Interviewer: What chemical problem does this site on the DUF3850 domain-containing protein pose for an antibody?

Designer: It mixes hydrophobic side chains with glutamates and exposed backbone, across strands, loops and part of a helix. A binder has to cover the greasy patches without depriving the polar groups of partners. Every gain, loss or unchanged result here, like every structure, is a computed estimate rather than a measurement.

Interviewer: The target sequence is: MEHFLKIQPQYFEEVRNGNKSFEIRKNDRDFKVGDTLYLQEYNPLAQEYTGEVVKREITYITNYAQQENYIVMAIV

The starting antibody Fv is: VH: QVQLVQSGAEVKKPGSSVKVSCKASGYTFANSSMHWVRQAPGQGLEWIGVIRVLAGDTAYNQKFKGRATITADKSTSTAYMELSSLRSEDTAVYYCARLTPPSRRTPEYSAVWGQGTLVTVSS VL: QIQLTQSPSSLSASVGDRVTITCSASSSINIIYWYQQKPGKAPKAWIYKTSNLASGVPSRFSGSGSGTDYTLTISSLQPEDFATYYCQQKSEDYLTFGGGTKVEIK

How do we refer to their residues?

Designer: H: and L: mark the heavy and light chains, each numbered sequentially, and target residues have no prefix. Each mutant is made from and compared with the template, the best design so far.

Interviewer: What does L:I31N do in CDR-L1?

Designer: The predicted effect is negative, so the template stays. L:I31 rests against target A46, and the mutant cannot be placed reliably. A polar amide is probably a poorer partner for alanine's methyl group.

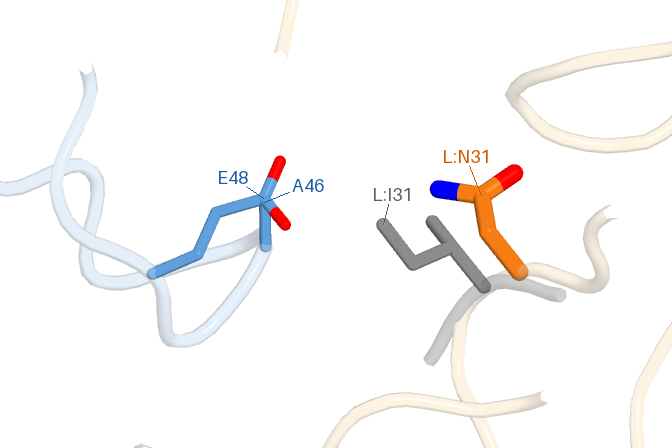
L:I31N is shown with the old side chain gray, the new one orange, and target A46 and E48 blue. Here and below, any dashes link polar atoms that lie close in one sampled model; only those that persist from model to model count as bonds in the text.

Interviewer: And H:A55I in CDR-H2?

Designer: It has a negative predicted effect and is dropped. H:A55 sits against the ring of target F4. There is no dependable model of the new contacts, but branched isoleucine may need more room than that spot offers.

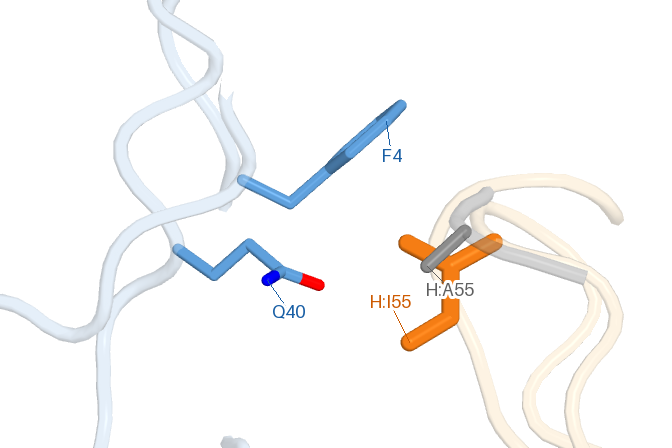
H:A55I is shown with target F4 and Q40.

Interviewer: What about H:P101K/H:R105F/L:K49H, in CDR-H3 and CDR-L2?

Designer: The predicted effect is strongly negative, and none is kept. In the template, H:P101 lies against target E48, Y49 and T50. H:R105 touches E52 and the like-charged R16, while L:K49 grazes N43. With simultaneous changes and no trustworthy mutant structure, the loss cannot be assigned to any one.

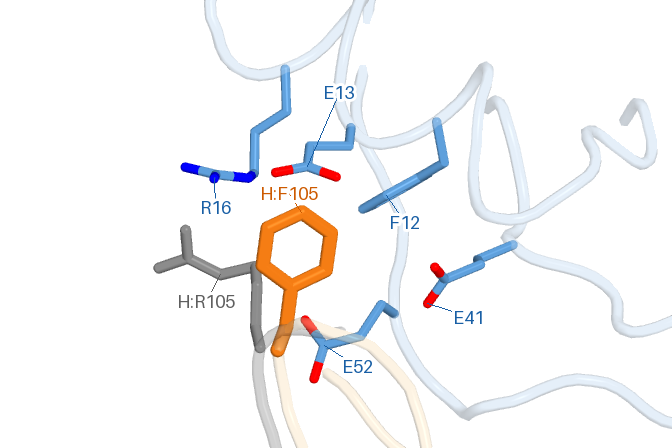
H:R105F is shown with target F12, E13, R16, E41 and E52.

Interviewer: How does H:P101Y fare alone?

Designer: Its predicted effect is strongly negative, so proline stays. The mutant has no reliable placement, but the compact proline sits close to target E48, Y49 and T50, and I infer that a large aromatic ring would crowd that stretch.

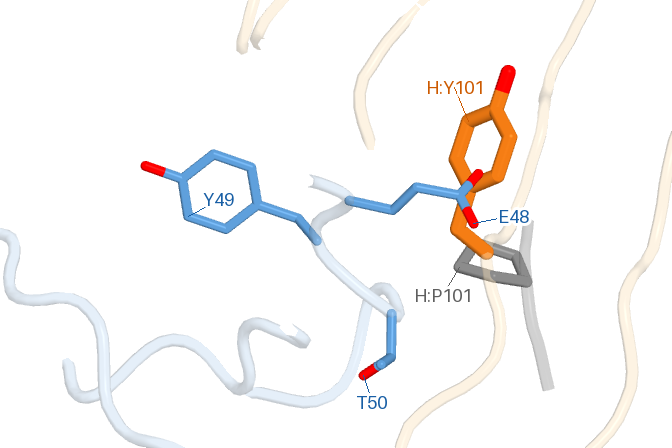
H:P101Y is laid onto the template's pose, beside target E48, Y49 and T50.

Interviewer: What happens with H:N31F/H:P101A/L:Y33R, spanning CDR-H1, CDR-H3 and CDR-L1?

Designer: The predicted effect is positive, and this becomes the template. H:F31 meets target V53 as asparagine does, but offers more hydrophobic surface. H:A101 contacts N43 and E48 and forms a backbone-to-backbone hydrogen bond with Y49. Alanine has the backbone NH that proline lacks, which may allow that pairing. L:R33 gives up tyrosine's hydrogen bond to E48 and only brushes it.

Elsewhere, H:T100 gains contact with T50, L:I31 reaches L45, and L:K90 hydrogen-bonds to the Q47 backbone. Hydrogen bonds from L:S91 to Q47 and L:E92 to Y42 disappear. The credit belongs to the changes as a group.

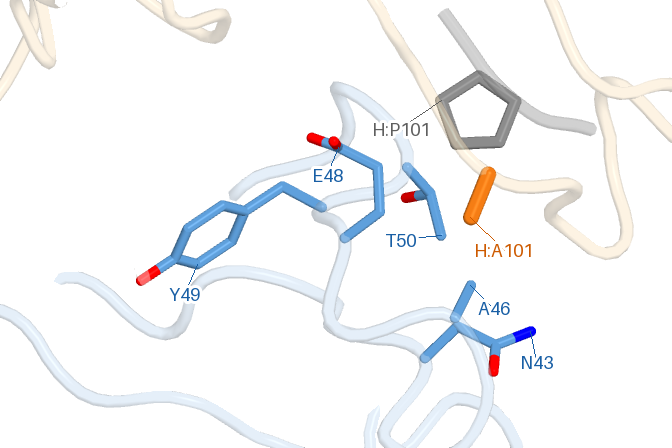
H:P101A is shown with target N43, A46, E48, Y49 and T50.

Interviewer: And H:A55F/L:N30Q/L:S91Y, in CDR-H2, CDR-L1 and CDR-L3?

Designer: Strongly negative in the prediction, so the template holds. There, H:A55 meets target F4, L:N30 meets L45, and L:S91 hardly reaches Q47. The mutant's arrangement is uncertain. Crowding at H:55 would agree with the isoleucine result, though either light-chain change could contribute.

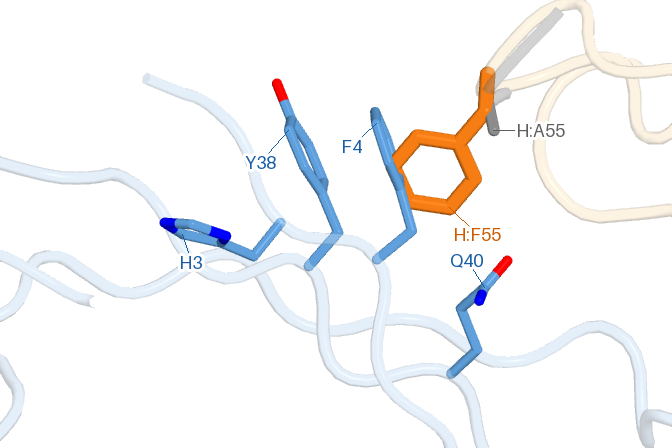
H:A55F is laid onto the template's pose, beside target residues H3, F4, Y38 and Q40.

Interviewer: What does H:F31Q do?

Designer: The predicted effect is strongly negative, and phenylalanine remains. Both side chains touch target V53, so the mere presence of a contact explains nothing. Valine's side chain cannot hydrogen-bond to an amide, and a hydrophobic ring probably covers it better.

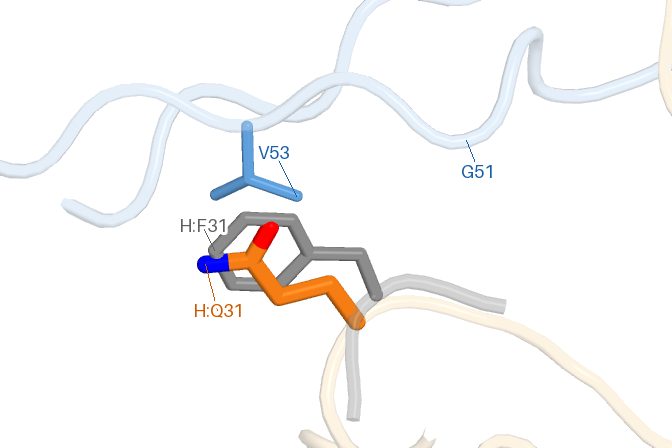
H:F31Q is shown with target G51 and V53.

Interviewer: How about L:I31L?

Designer: The predicted effect is about neutral, and the template keeps isoleucine. Either isomer lies against target L45 and A46. Taken with the asparagine mutant, this suggests that hydrophobic character matters more here than exact branching.

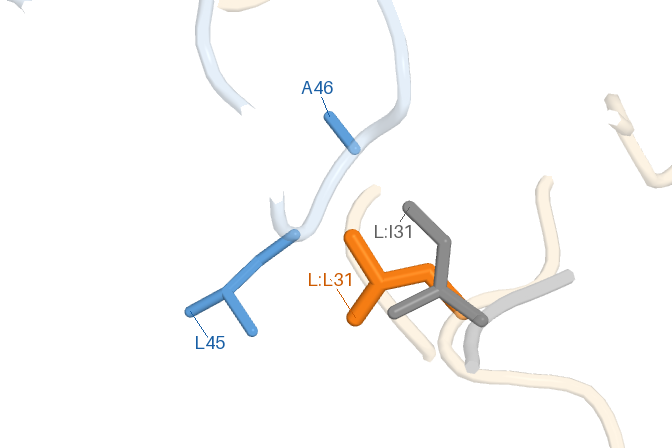
L:I31L is shown with target L45 and A46.

Interviewer: What comes of H:R52M in CDR-H2?

Designer: A positive predicted effect, so methionine enters the template. Arginine lies against target Y49, whereas methionine only skims it, so the contacts do not explain the gain. One possibility is that it avoids the cost of partly burying a charge with no acidic partner on the target.

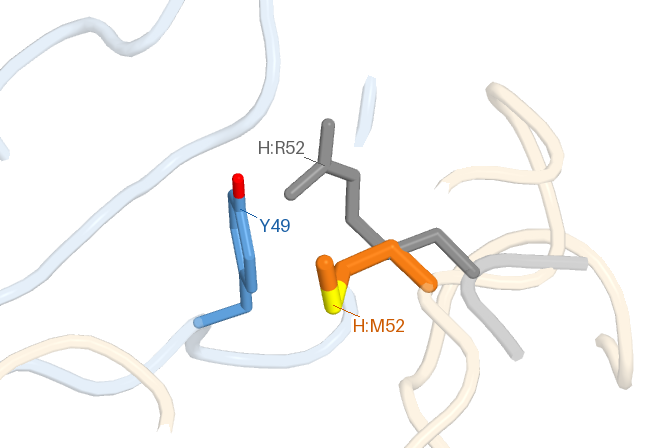
H:R52M is shown with target Y49.

Interviewer: And L:E92T in CDR-L3?

Designer: It comes out essentially neutral and is not adopted. Both residues hydrogen-bond to target Q47 through their own backbone, which plausibly makes the side chain less important.

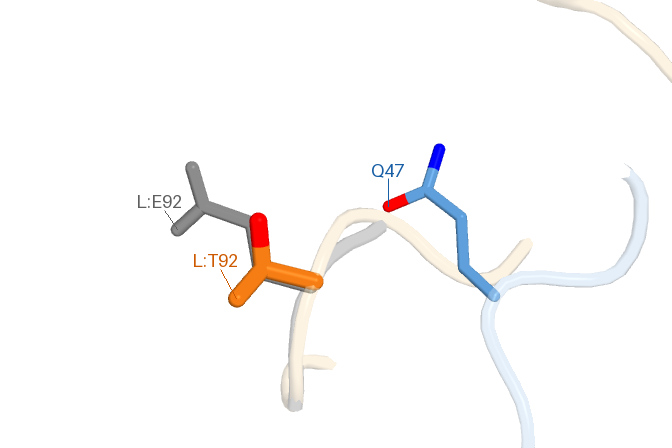
L:E92T is shown with target Q47.

Interviewer: What about H:F31R?

Designer: Here the predicted effect is strongly negative, so H:F31 stays. Arginine still reaches target V53, but brings a charge to a nonpolar side chain. As with glutamine, the likely lesson is that reaching this patch is not enough without matching its chemistry.

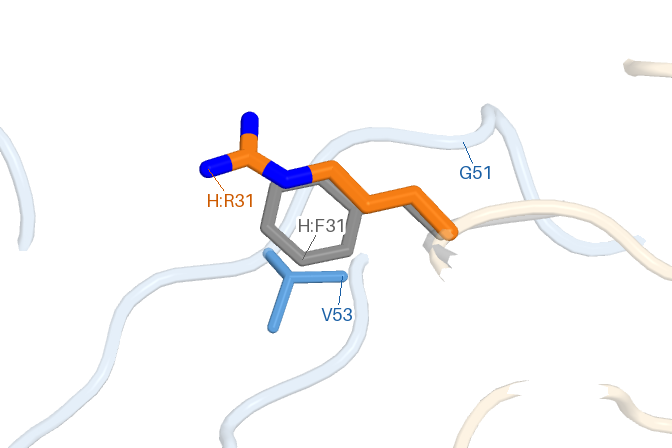
H:F31R is shown with target G51 and V53.

Interviewer: How does H:A55S compare?

Designer: The prediction is roughly unchanged, and alanine is retained. Serine preserves the contact with target F4. Since a small polar residue is tolerated and isoleucine is not, size appears to be the main constraint.

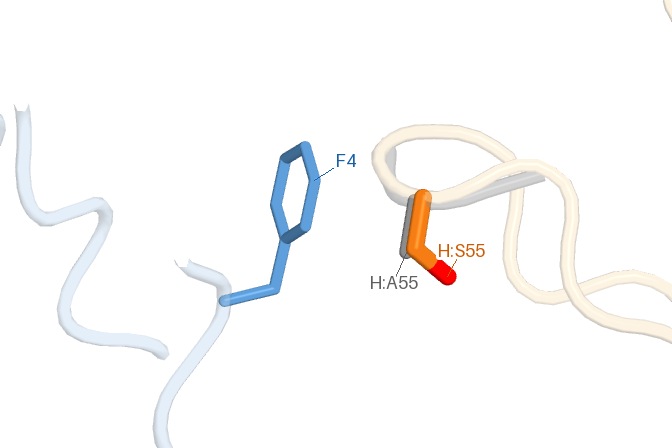
H:A55S is shown with target F4.

Interviewer: What does H:P102D do in CDR-H3?

Designer: Its predicted effect is about neutral, leaving the template as it is. Proline and aspartate both make only glancing contact with target N43 and T50, so this side chain probably contributes little to the interface.

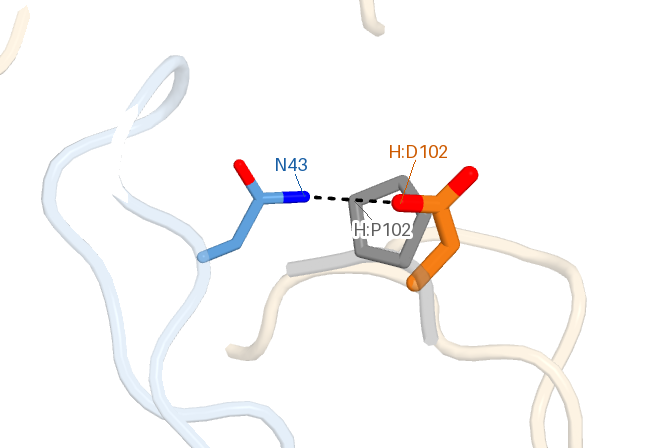
H:P102D is shown with target N43.

Interviewer: And H:F31D/H:A55S/L:K90R, which takes in CDR-L3?

Designer: The predicted effect is strongly negative, and the set is discarded. In the template, H:F31 covers target V53 and H:A55 touches F4. L:K90 lies against E48, forms a salt bridge with it and hydrogen-bonds to the Q47 backbone. No credible arrangement emerges for the mutant. H:A55S alone is neutral, which points toward the other changes. Aspartate beside V53 would fit the earlier losses at H:31, but the part played by L:K90R is unresolved.

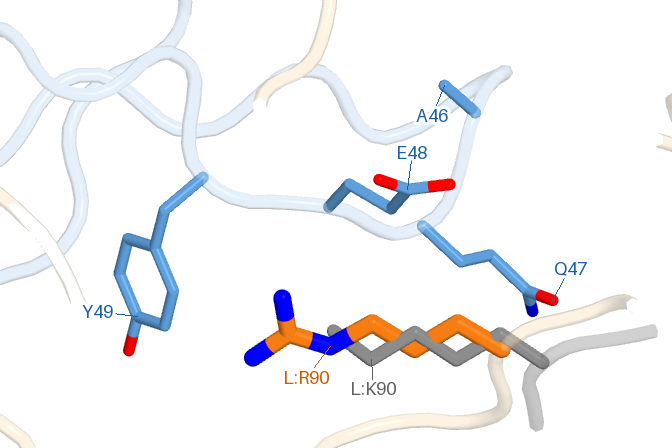
L:K90R is shown with target A46, Q47, E48 and Y49.

Interviewer: What happens with H:R104T in CDR-H3?

Designer: There is no appreciable predicted effect, so arginine stays. It contacts target Q10 and E13, while threonine contacts P9 instead. This position seems able to exchange one contact for another at little cost.

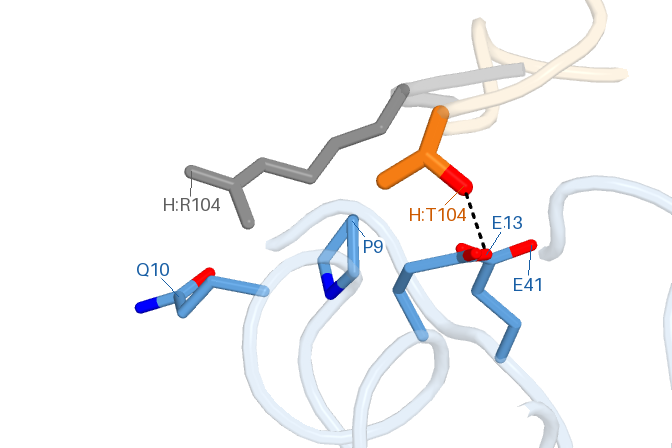
H:R104T is shown with target P9, Q10, E13 and E41.

Interviewer: And H:L99F, in the same loop?

Designer: The predicted effect is positive, and the change is carried forward. Leucine and phenylalanine both scarcely reach target E48 and Y49, so direct contact does not account for it. The light chain's contacts shift, however. L:R33 gains hydrogen bonds to the backbone of A46 and Q47, and L:I31 now touches Q47. L:N30 and L:I31 lose L45, and L:K90 loses its bond to the Q47 backbone. The larger ring may act indirectly, adjusting how the light chain meets the target.

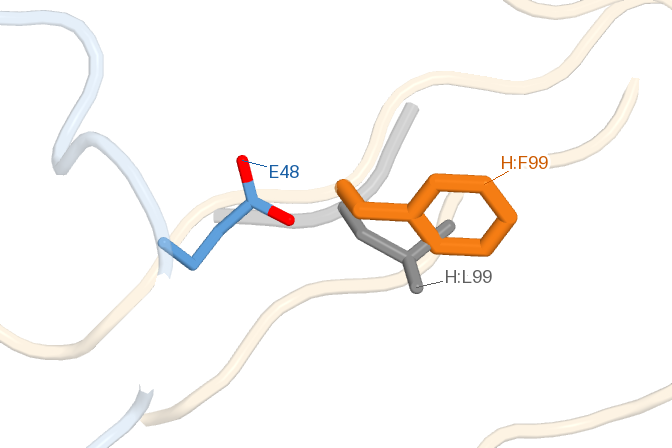
H:L99F is shown with target E48.

Interviewer: Which design is best overall?

Designer: The one carrying H:N31F/H:R52M/H:L99F/H:P101A/L:Y33R. It ranks far above the start in the predictions, although its modelled interface is only moderately confident and real binding is unknown.

Its sequence is: VH: QVQLVQSGAEVKKPGSSVKVSCKASGYTFAFSSMHWVRQAPGQGLEWIGVIMVLAGDTAYNQKFKGRATITADKSTSTAYMELSSLRSEDTAVYYCARFTAPSRRTPEYSAVWGQGTLVTVSS VL: QIQLTQSPSSLSASVGDRVTITCSASSSINIIRWYQQKPGKAPKAWIYKTSNLASGVPSRFSGSGSGTDYTLTISSLQPEDFATYYCQQKSEDYLTFGGGTKVEIK

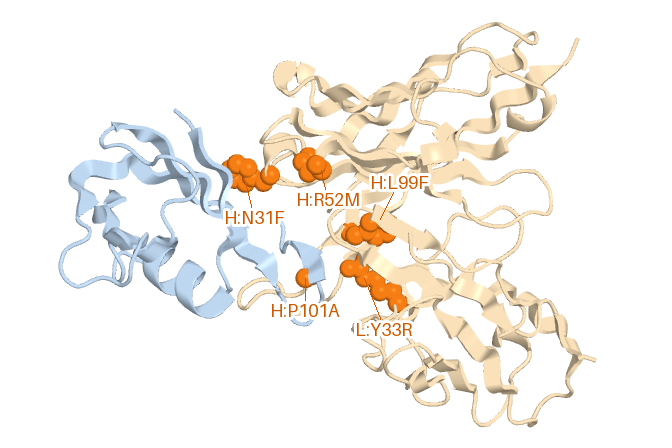
The whole final complex is shown with the target pale blue, the binder pale orange, and side chains that differ from the start as orange spheres.

Interviewer: So what does this target want from a binder?

Designer: The predictions favor hydrophobic cover over its strands. The clearest case is phenylalanine at H:31, against target V53. H:L54 contacts F4, Y38, Q40 and V53, though no mutant tests it, and its neighbor H:55 does best small, as alanine or serine.

Along the target stretch from N43 to T50, they favor a small residue at H:101 whose backbone can pair with Y49, and isoleucine or leucine at L:31 beside A46. Methionine at H:52 and phenylalanine at H:99 help despite little direct contact. The best model also pairs target glutamates with basic residues: L:R33 and L:K90 form salt bridges with E48, and H:R105 with E13 and E41, despite nearby R16. No single change isolates those pairings, while L:92, H:102 and H:104 each tolerate the substitution tried.

The predictions argue against bulk at H:55 or H:101, a polar or charged replacement for H:F31, and a small polar amide at L:31.